How can a helical minibinder hold a surface where greasy side chains, charged groups and exposed backbone lie side by side? That is the problem posed by the strands, helices and loops of this site on a DUF2188 domain-containing protein from Cyanobacteriota.

Target sequence: MTFRIKTHDAWGSTPVGDFPSLEAARQAFSSICQDPWYQQDGTVKGIELVEVQANGQSQRLDWHASA

Starting binder, 89 residues: SKSKREVFEEASRFAIEELRKVPGNNISEKELREILYEVIIENILSEKAFDKAHAEAFEMLLKAIPDASLIFRLTLIIFKARDSYLASQ

In silico complex, binder last:
Amino acid sequence: MTFRIKTHDAWGSTPVGDFPSLEAARQAFSSICQDPWYQQDGTVKGIELVEVQANGQSQRLDWHASA
Amino acid sequence: SKSKREVFEEASRFAIEELRKVPGNNISEKELREILYEVIIENILSEKAFDKAHAEAFEMLLKAIPDASLIFRLTLIIFKARDSYLASQ
Repeated sequence: MTFRIKTHDAWGSTPVGDFPSLEAARQAFSSICQDPWYQQDGTVKGIELVEVQANGQSQRLDWHASA
Repeated sequence: SKSKREVFEEASRFAIEELRKVPGNNISEKELREILYEVIIENILSEKAFDKAHAEAFEMLLKAIPDASLIFRLTLIIFKARDSYLASQ
């Protein structure tokens, strides 16, 4: 089981981090959501935190949509 | 119009500047530049080739860079380089 952060834009999604713990993933999620490049640019439409299980199933744990 | 080289050099400059701001990376400036060369110079004209090269580059970056904010910024630099090149044609 791992925790992944993905960005979403007009072209699809891009992984930007993989974490062994939820705590580390939530810190990174918050940091990206607060990044001026995310907030001001408009290219990335959202940030997604997912839990990825060993069987490949995933569950969205958090989502931030850009304004 | 911009050449592939101009776009690559500009993206490399931005990427290296961001890399220097963040300690603890297991990647050199030269290695990062080489990754950008592969994605931008070798693959910028074909959407399928670019998407594949970008995905492979980020698999390597995820292993070398612990800071997800830095990886996120590198993603933006790469996509904006492609957009800038295509727009200038």

All structures and binding outcomes here are computed predictions, and none has been measured. Each trial edits the parent sequence, meaning the best binder so far, and edits carry forward only where stated.

## Trial 1

Problem: With A to I at position 68, I to K at 71 and R to K at 73, is binding tightened or loosened?

Solution: Loosened, the prediction suggests. In binder helix 4, I68 settles against target F19, A28 and I32, but K71 nearly leaves target V16 and K73 lacks arginine's salt bridge to target D35. Those losses may outweigh the new packing.

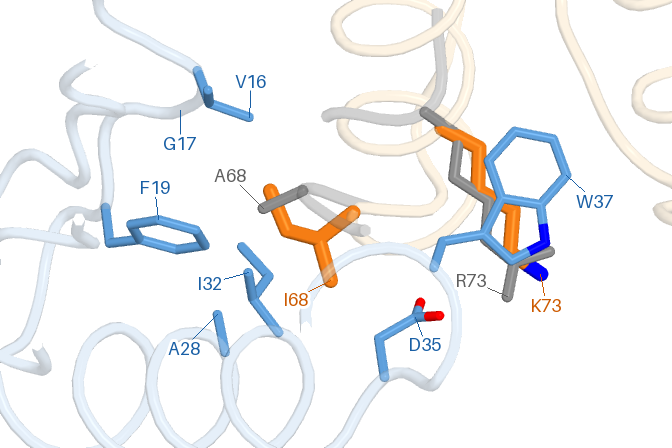
A to I at 68 and R to K at 73 near target F19, I32 and D35, with old side chains gray, new ones orange and target residues blue. Only one of the repeated predictions is pictured each time, with dashes for its possible hydrogen bonds; the description keeps to bonds found in a majority of the models.

## Trial 2

Problem: My colleague thinks R to V at position 73 weakens binding. Is that true?

Solution: Yes, predicted binding is far poorer. The arginine pairs with target D35 and lies against target W37. Valine gives no reliable docking, probably because it has neither the charge nor the reach.

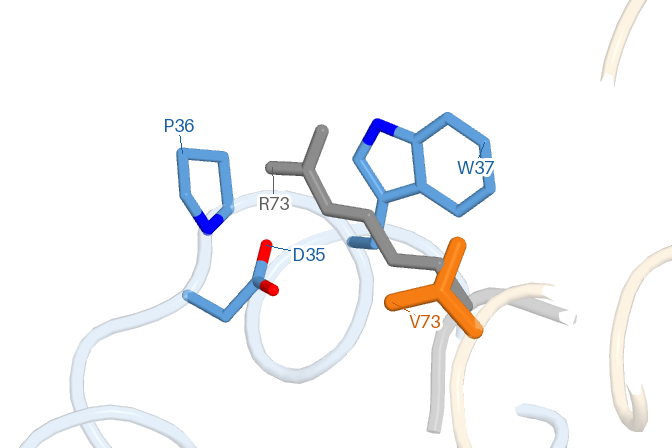
R to V at 73, overlaid on the parent's pose, near target D35 and W37.

## Trial 3

Problem: Is F to A at position 58 worth synthesizing for tighter binding?

Solution: Likely so, as the predicted gain is large. In binder helix 3, phenylalanine only grazes target P15, whereas alanine rests against it. Binder F72 also gains target V16, and binder F79 gains target T43. Removing bulk may let the helices seat more closely. The edit joins the parent sequence.

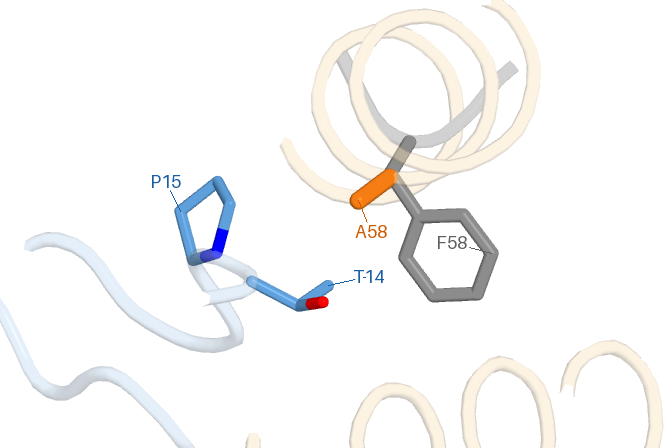
F to A at 58 beside target T14 and P15.

## Trial 4

Problem: Can L to E at position 62, I to L at 77 and F to Y at 79 be regarded as beneficial?

Solution: No, they are predicted to be detrimental. Binder L62 covers target strand residues P15, V16 and G17. Glutamate gives up the first two and, despite a backbone hydrogen bond, probably repels target D18. Binder L77 keeps target W37, while Y79 keeps target W11 but loses D9 and T43.

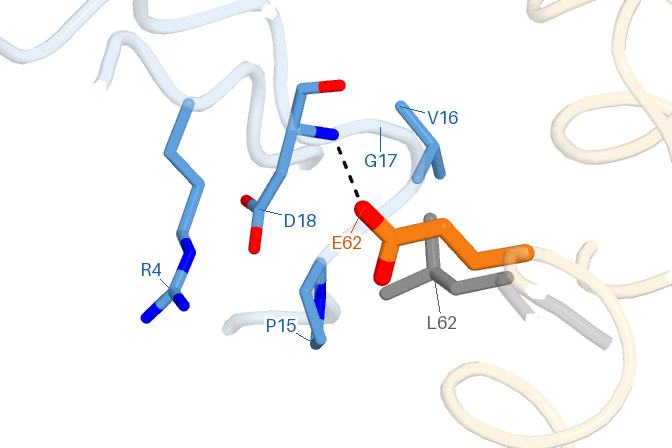
L to E at 62 near target P15 through D18.

## Trial 5

Problem: Do D to K at position 51, E to D at 59 and R to N at 73 tighten or loosen binding?

Solution: They loosen it greatly in the prediction, which yields no trustworthy complex. The parent sequence bridges E59 to target R4 and R73 to target D35, and shorter replacements may break both links. The effect of lysine at 51 cannot be separated out.

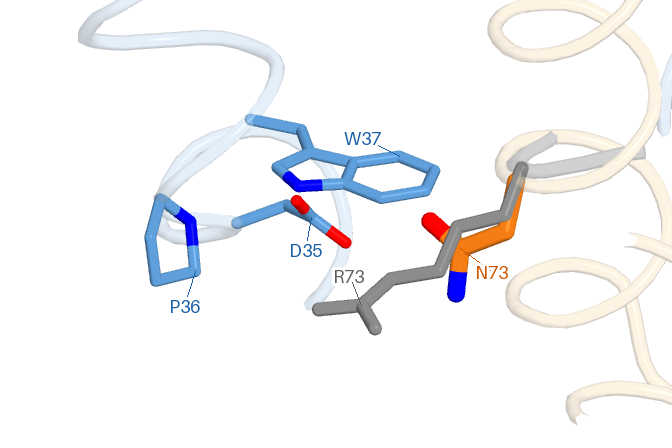
R to N at 73 near target D35 and W37.

## Trial 6

Problem: Does F to I at position 14 make a poorer binder, as my colleague believes?

Solution: No, predicted binding is comparable, and the parent sequence stays. This helix 1 phenylalanine has no consistent target contact and isoleucine merely brushes target W37, so little seems at stake.

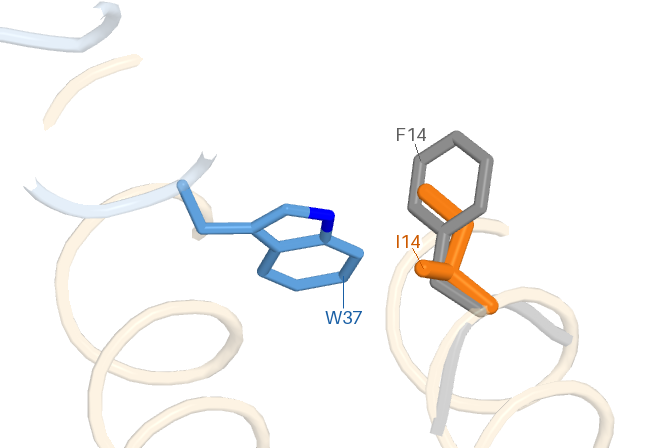
F to I at 14 beside target W37.

## Trial 7

Problem: If I want tighter binding, is H to Y at position 54 worth making?

Solution: No, it is expected to bind worse. Both rings reach target T14 from helix 3, but only histidine hydrogen-bonds to it. Binder E59 also loses its salt bridge to target R4, suggesting that the larger ring shifts the helix.

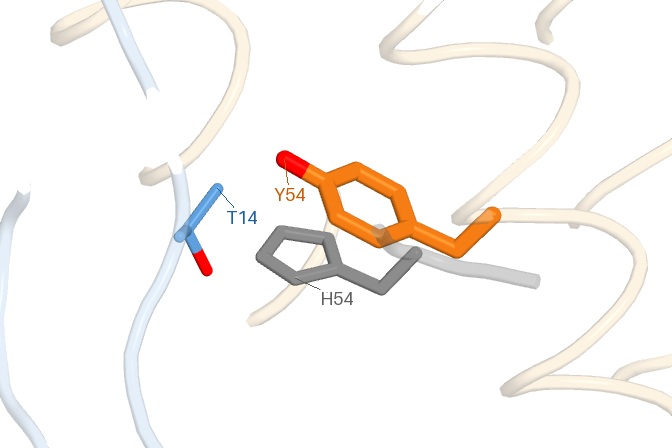
H to Y at 54 beside target T14.

## Trial 8

Problem: Is F to V at position 72 beneficial for engaging the target?

Solution: No, it is computed to be severely detrimental. From helix 4, the phenylalanine touches target T7, V16, I32, D35, W37, Y38 and V44. Valine presumably leaves this largely nonpolar pocket underfilled, and no convincing binding arrangement emerges.

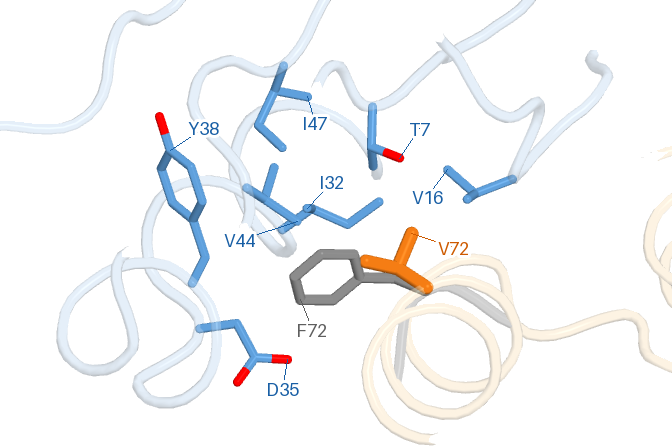
F to V at 72, overlaid on the parent's pose, among target T7, I32, Y38 and V44.

## Trial 9

Problem: With H to M at position 54, I to Y at 77 and F to I at 79, is binding tightened or loosened?

Solution: Tightened, as modelled, and all three enter the parent sequence. Binder M54 gives up the hydrogen bond to target T14, Y77 stays on target W37, and I79 retains target T43 while leaving D9 and W11. Elsewhere, binder F14 gains target W37. These mixed changes do not clearly explain the improvement.

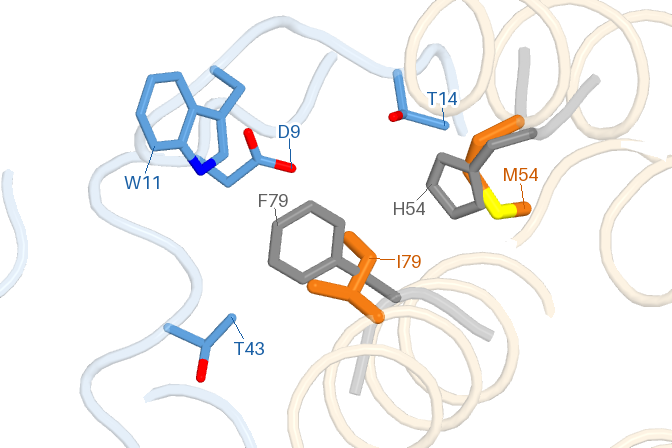
F to I at 79 and H to M at 54 near target D9, W11, T14 and T43.

## Trial 10

Problem: Is my colleague right that F to M at position 14, E to F at 59 and S to A at 69 weaken binding?

Solution: Yes, the predicted loss is large, with no dependable placement on the target. Removing the salt bridge from binder E59 to target R4 is a plausible cause, though binder F14, on target W37, and S69, near target S31, change too.

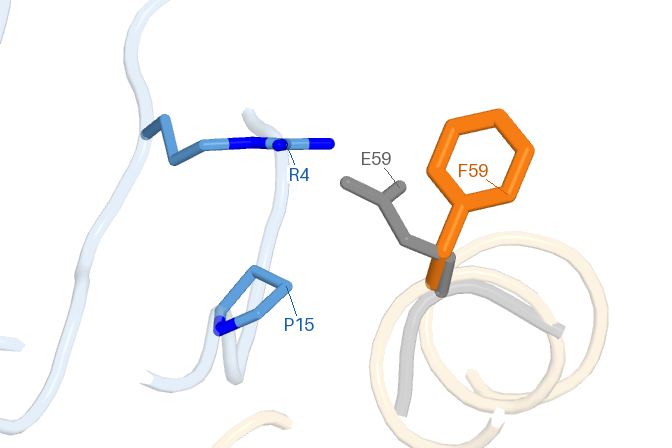
E to F at 59, overlaid on the parent's pose, near target R4 and P15.

## Trial 11

Problem: Is a variant with F to I at position 14, S to W at 69 and R to W at 73 worth synthesizing?

Solution: No, it is expected to bind far worse, and its docking is uncertain. Tryptophan cannot replace arginine's charge pairing with target D35, and the two bulky rings may crowd the target surface around S31 and W37.

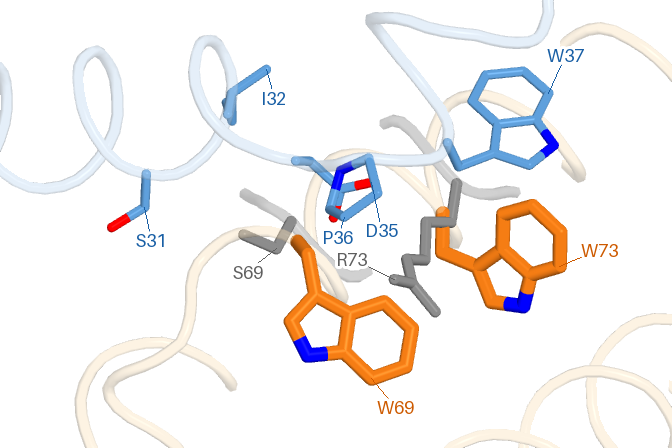
R to W at 73 and S to W at 69 near target S31, D35 and W37.

## Trial 12

Problem: Can G to N at position 24, F to M at 72 and L to T at 76 be considered beneficial?

Solution: No, they are predicted to be strongly detrimental. Binder M72 loses the ring's contacts with target W37 and V44. Binder T76 keeps target W37 and T43 and adds V44, but is smaller and more polar than leucine. Loop position 24 makes no lasting contact, so poorer nonpolar packing from helix 4 is the likelier cause.

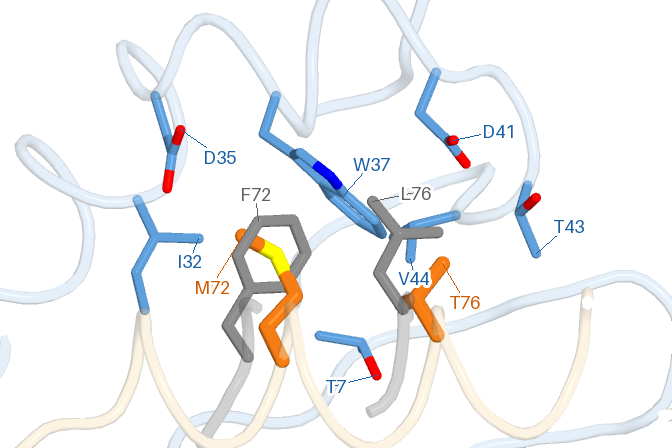
F to M at 72 and L to T at 76 near target I32, W37, T43 and V44.

## Trial 13

Problem: With L to N at position 62, does binding tighten or loosen?

Solution: It loosens sharply, by prediction. Leucine lies across target P15 through D18. Asparagine hydrogen-bonds to the backbone of target P15 and G17 but packs only against V16, and binder E59 loses target R4. The polar bonds apparently cannot repay the lost nonpolar cover.

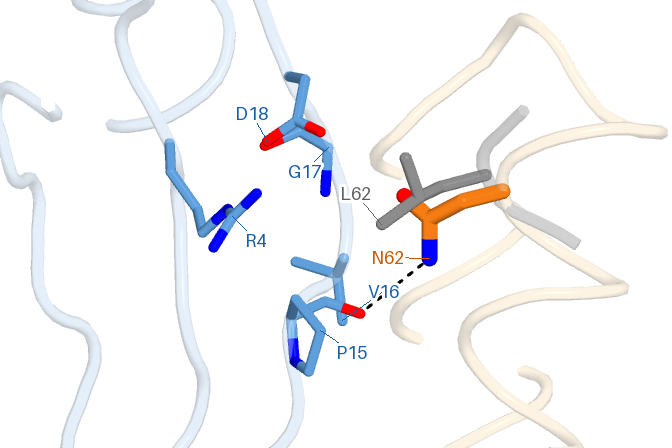
L to N at 62 near target R4 and P15 through D18.

## Trial 14

Problem: My colleague expects F to W at position 14, A to S at 55 and A to H at 68 to weaken binding. Do you agree?

Solution: No, computed binding is comparable, so the parent sequence stays. Binder W14 keeps target W37, and position 55 loses only glancing contacts. Binder H68 trades target V16 for F19, A28 and I32, with no evident net benefit.

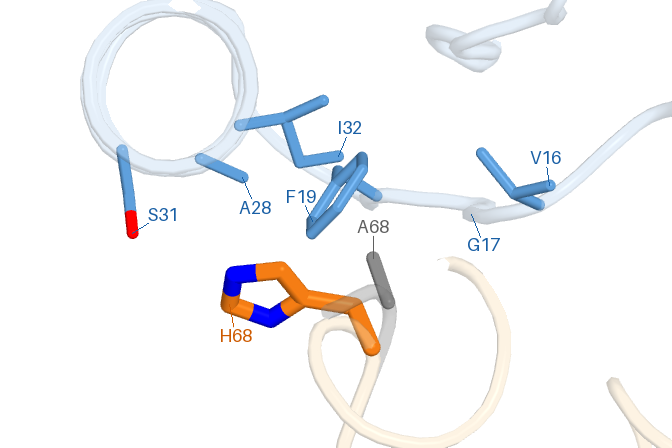
A to H at 68 near target V16, F19, A28 and I32.

## Trial 15

Problem: For tighter binding, are M to S at position 54, E to Y at 59 and A to Y at 68 worth making?

Solution: No, predicted binding is far worse. Binder Y59 hydrogen-bonds to target D18 but forfeits the salt bridge to target R4, which binder E56 takes up. Binder S54 leaves target T14, and Y68 reaches target F19. Binder A58 and L62 both lose target P15, suggesting that helix 3 sits less well despite the new contacts.

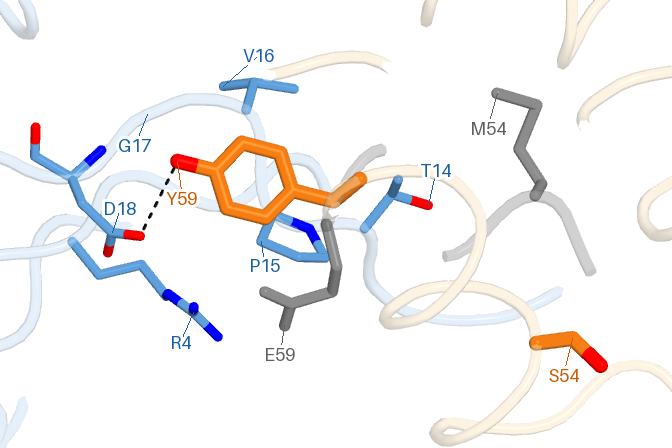
E to Y at 59 and M to S at 54 near target R4, T14, P15 and D18.

## Trial 16

Problem: Can D to K at position 51, I to V at 71 and Y to I at 77 be regarded as beneficial?

Solution: Yes, they are predicted to help, and all are kept. Binder K51 replaces a negative charge near target D9 and hydrogen-bonds to the backbone of target W11. Binder V71 and I77 keep target V16 and W37, respectively. Relieved repulsion may contribute, although no edit is tested alone.

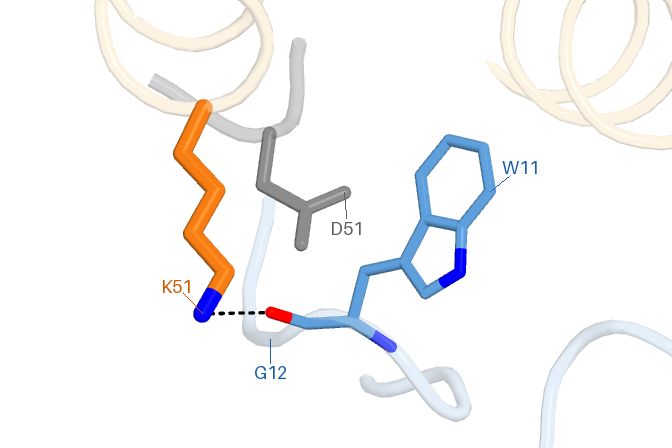
D to K at 51 beside target W11 and G12.

## Trial 17

Problem: With R to V at position 73, K to L at 80 and R to Q at 82, is binding tightened or loosened?

Solution: Greatly loosened, the prediction says, and no credible complex forms. Helix 4 loses the charges that pair with target D35 and D41, plus an arginine resting on target W11. Given trial 2, valine at 73 alone may suffice.

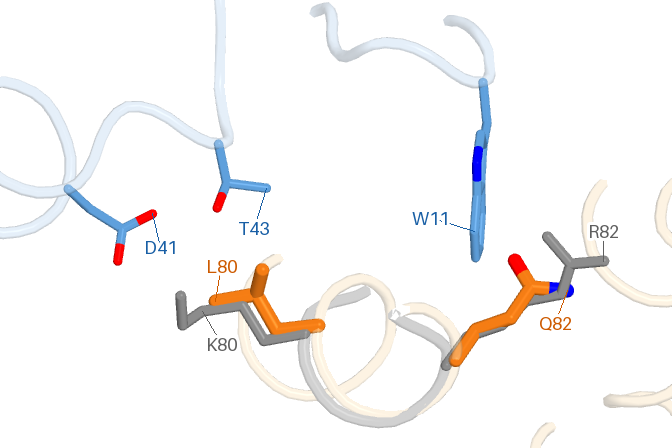
K to L at 80 and R to Q at 82, overlaid on the parent's pose, near target W11 and D41.

## What the target wants

The best design is that of trial 16, predicted to bind far better than the start. It carries D to K at position 51, H to M at 54, F to A at 58, I to V at 71 and F to I at 79, with position 77 back to isoleucine.

Final sequence: SKSKREVFEEASRFAIEELRKVPGNNISEKELREILYEVIIENILSEKAFKKAMAEAAEMLLKAIPDASLVFRLTLIIIKARDSYLASQ

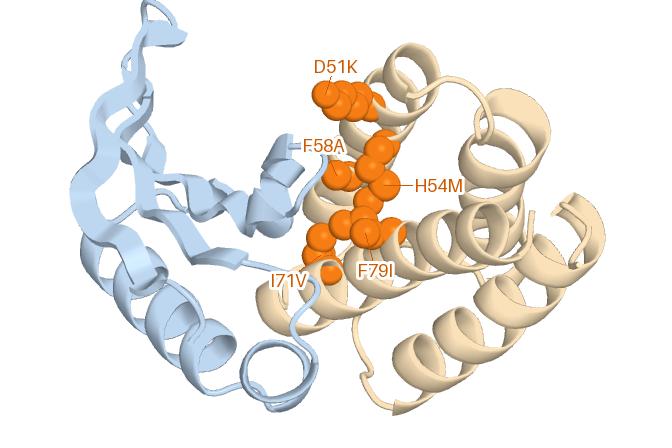
The final complex, with the target pale blue, the binder pale orange and side chains that differ from the start as orange spheres.

On binder helix 4, the predictions favor phenylalanine at 72 to fill the pocket and arginine at 73 to span target D35 and W37. On helix 3, they favor a small residue at 58 against target P15 and a nonpolar leucine at 62 across the strand. Single edits support each of these choices.

Combined edits more tentatively favor glutamate at 59 facing target R4, lysine at 51 near target W11, lysine at 80 facing target D41, and nonpolar side chains at 71, 76, 77 and 79. The predictions argue against shrinking 72, neutralizing 73, making 62 polar, or placing phenylalanine at 58 or tyrosine at 54.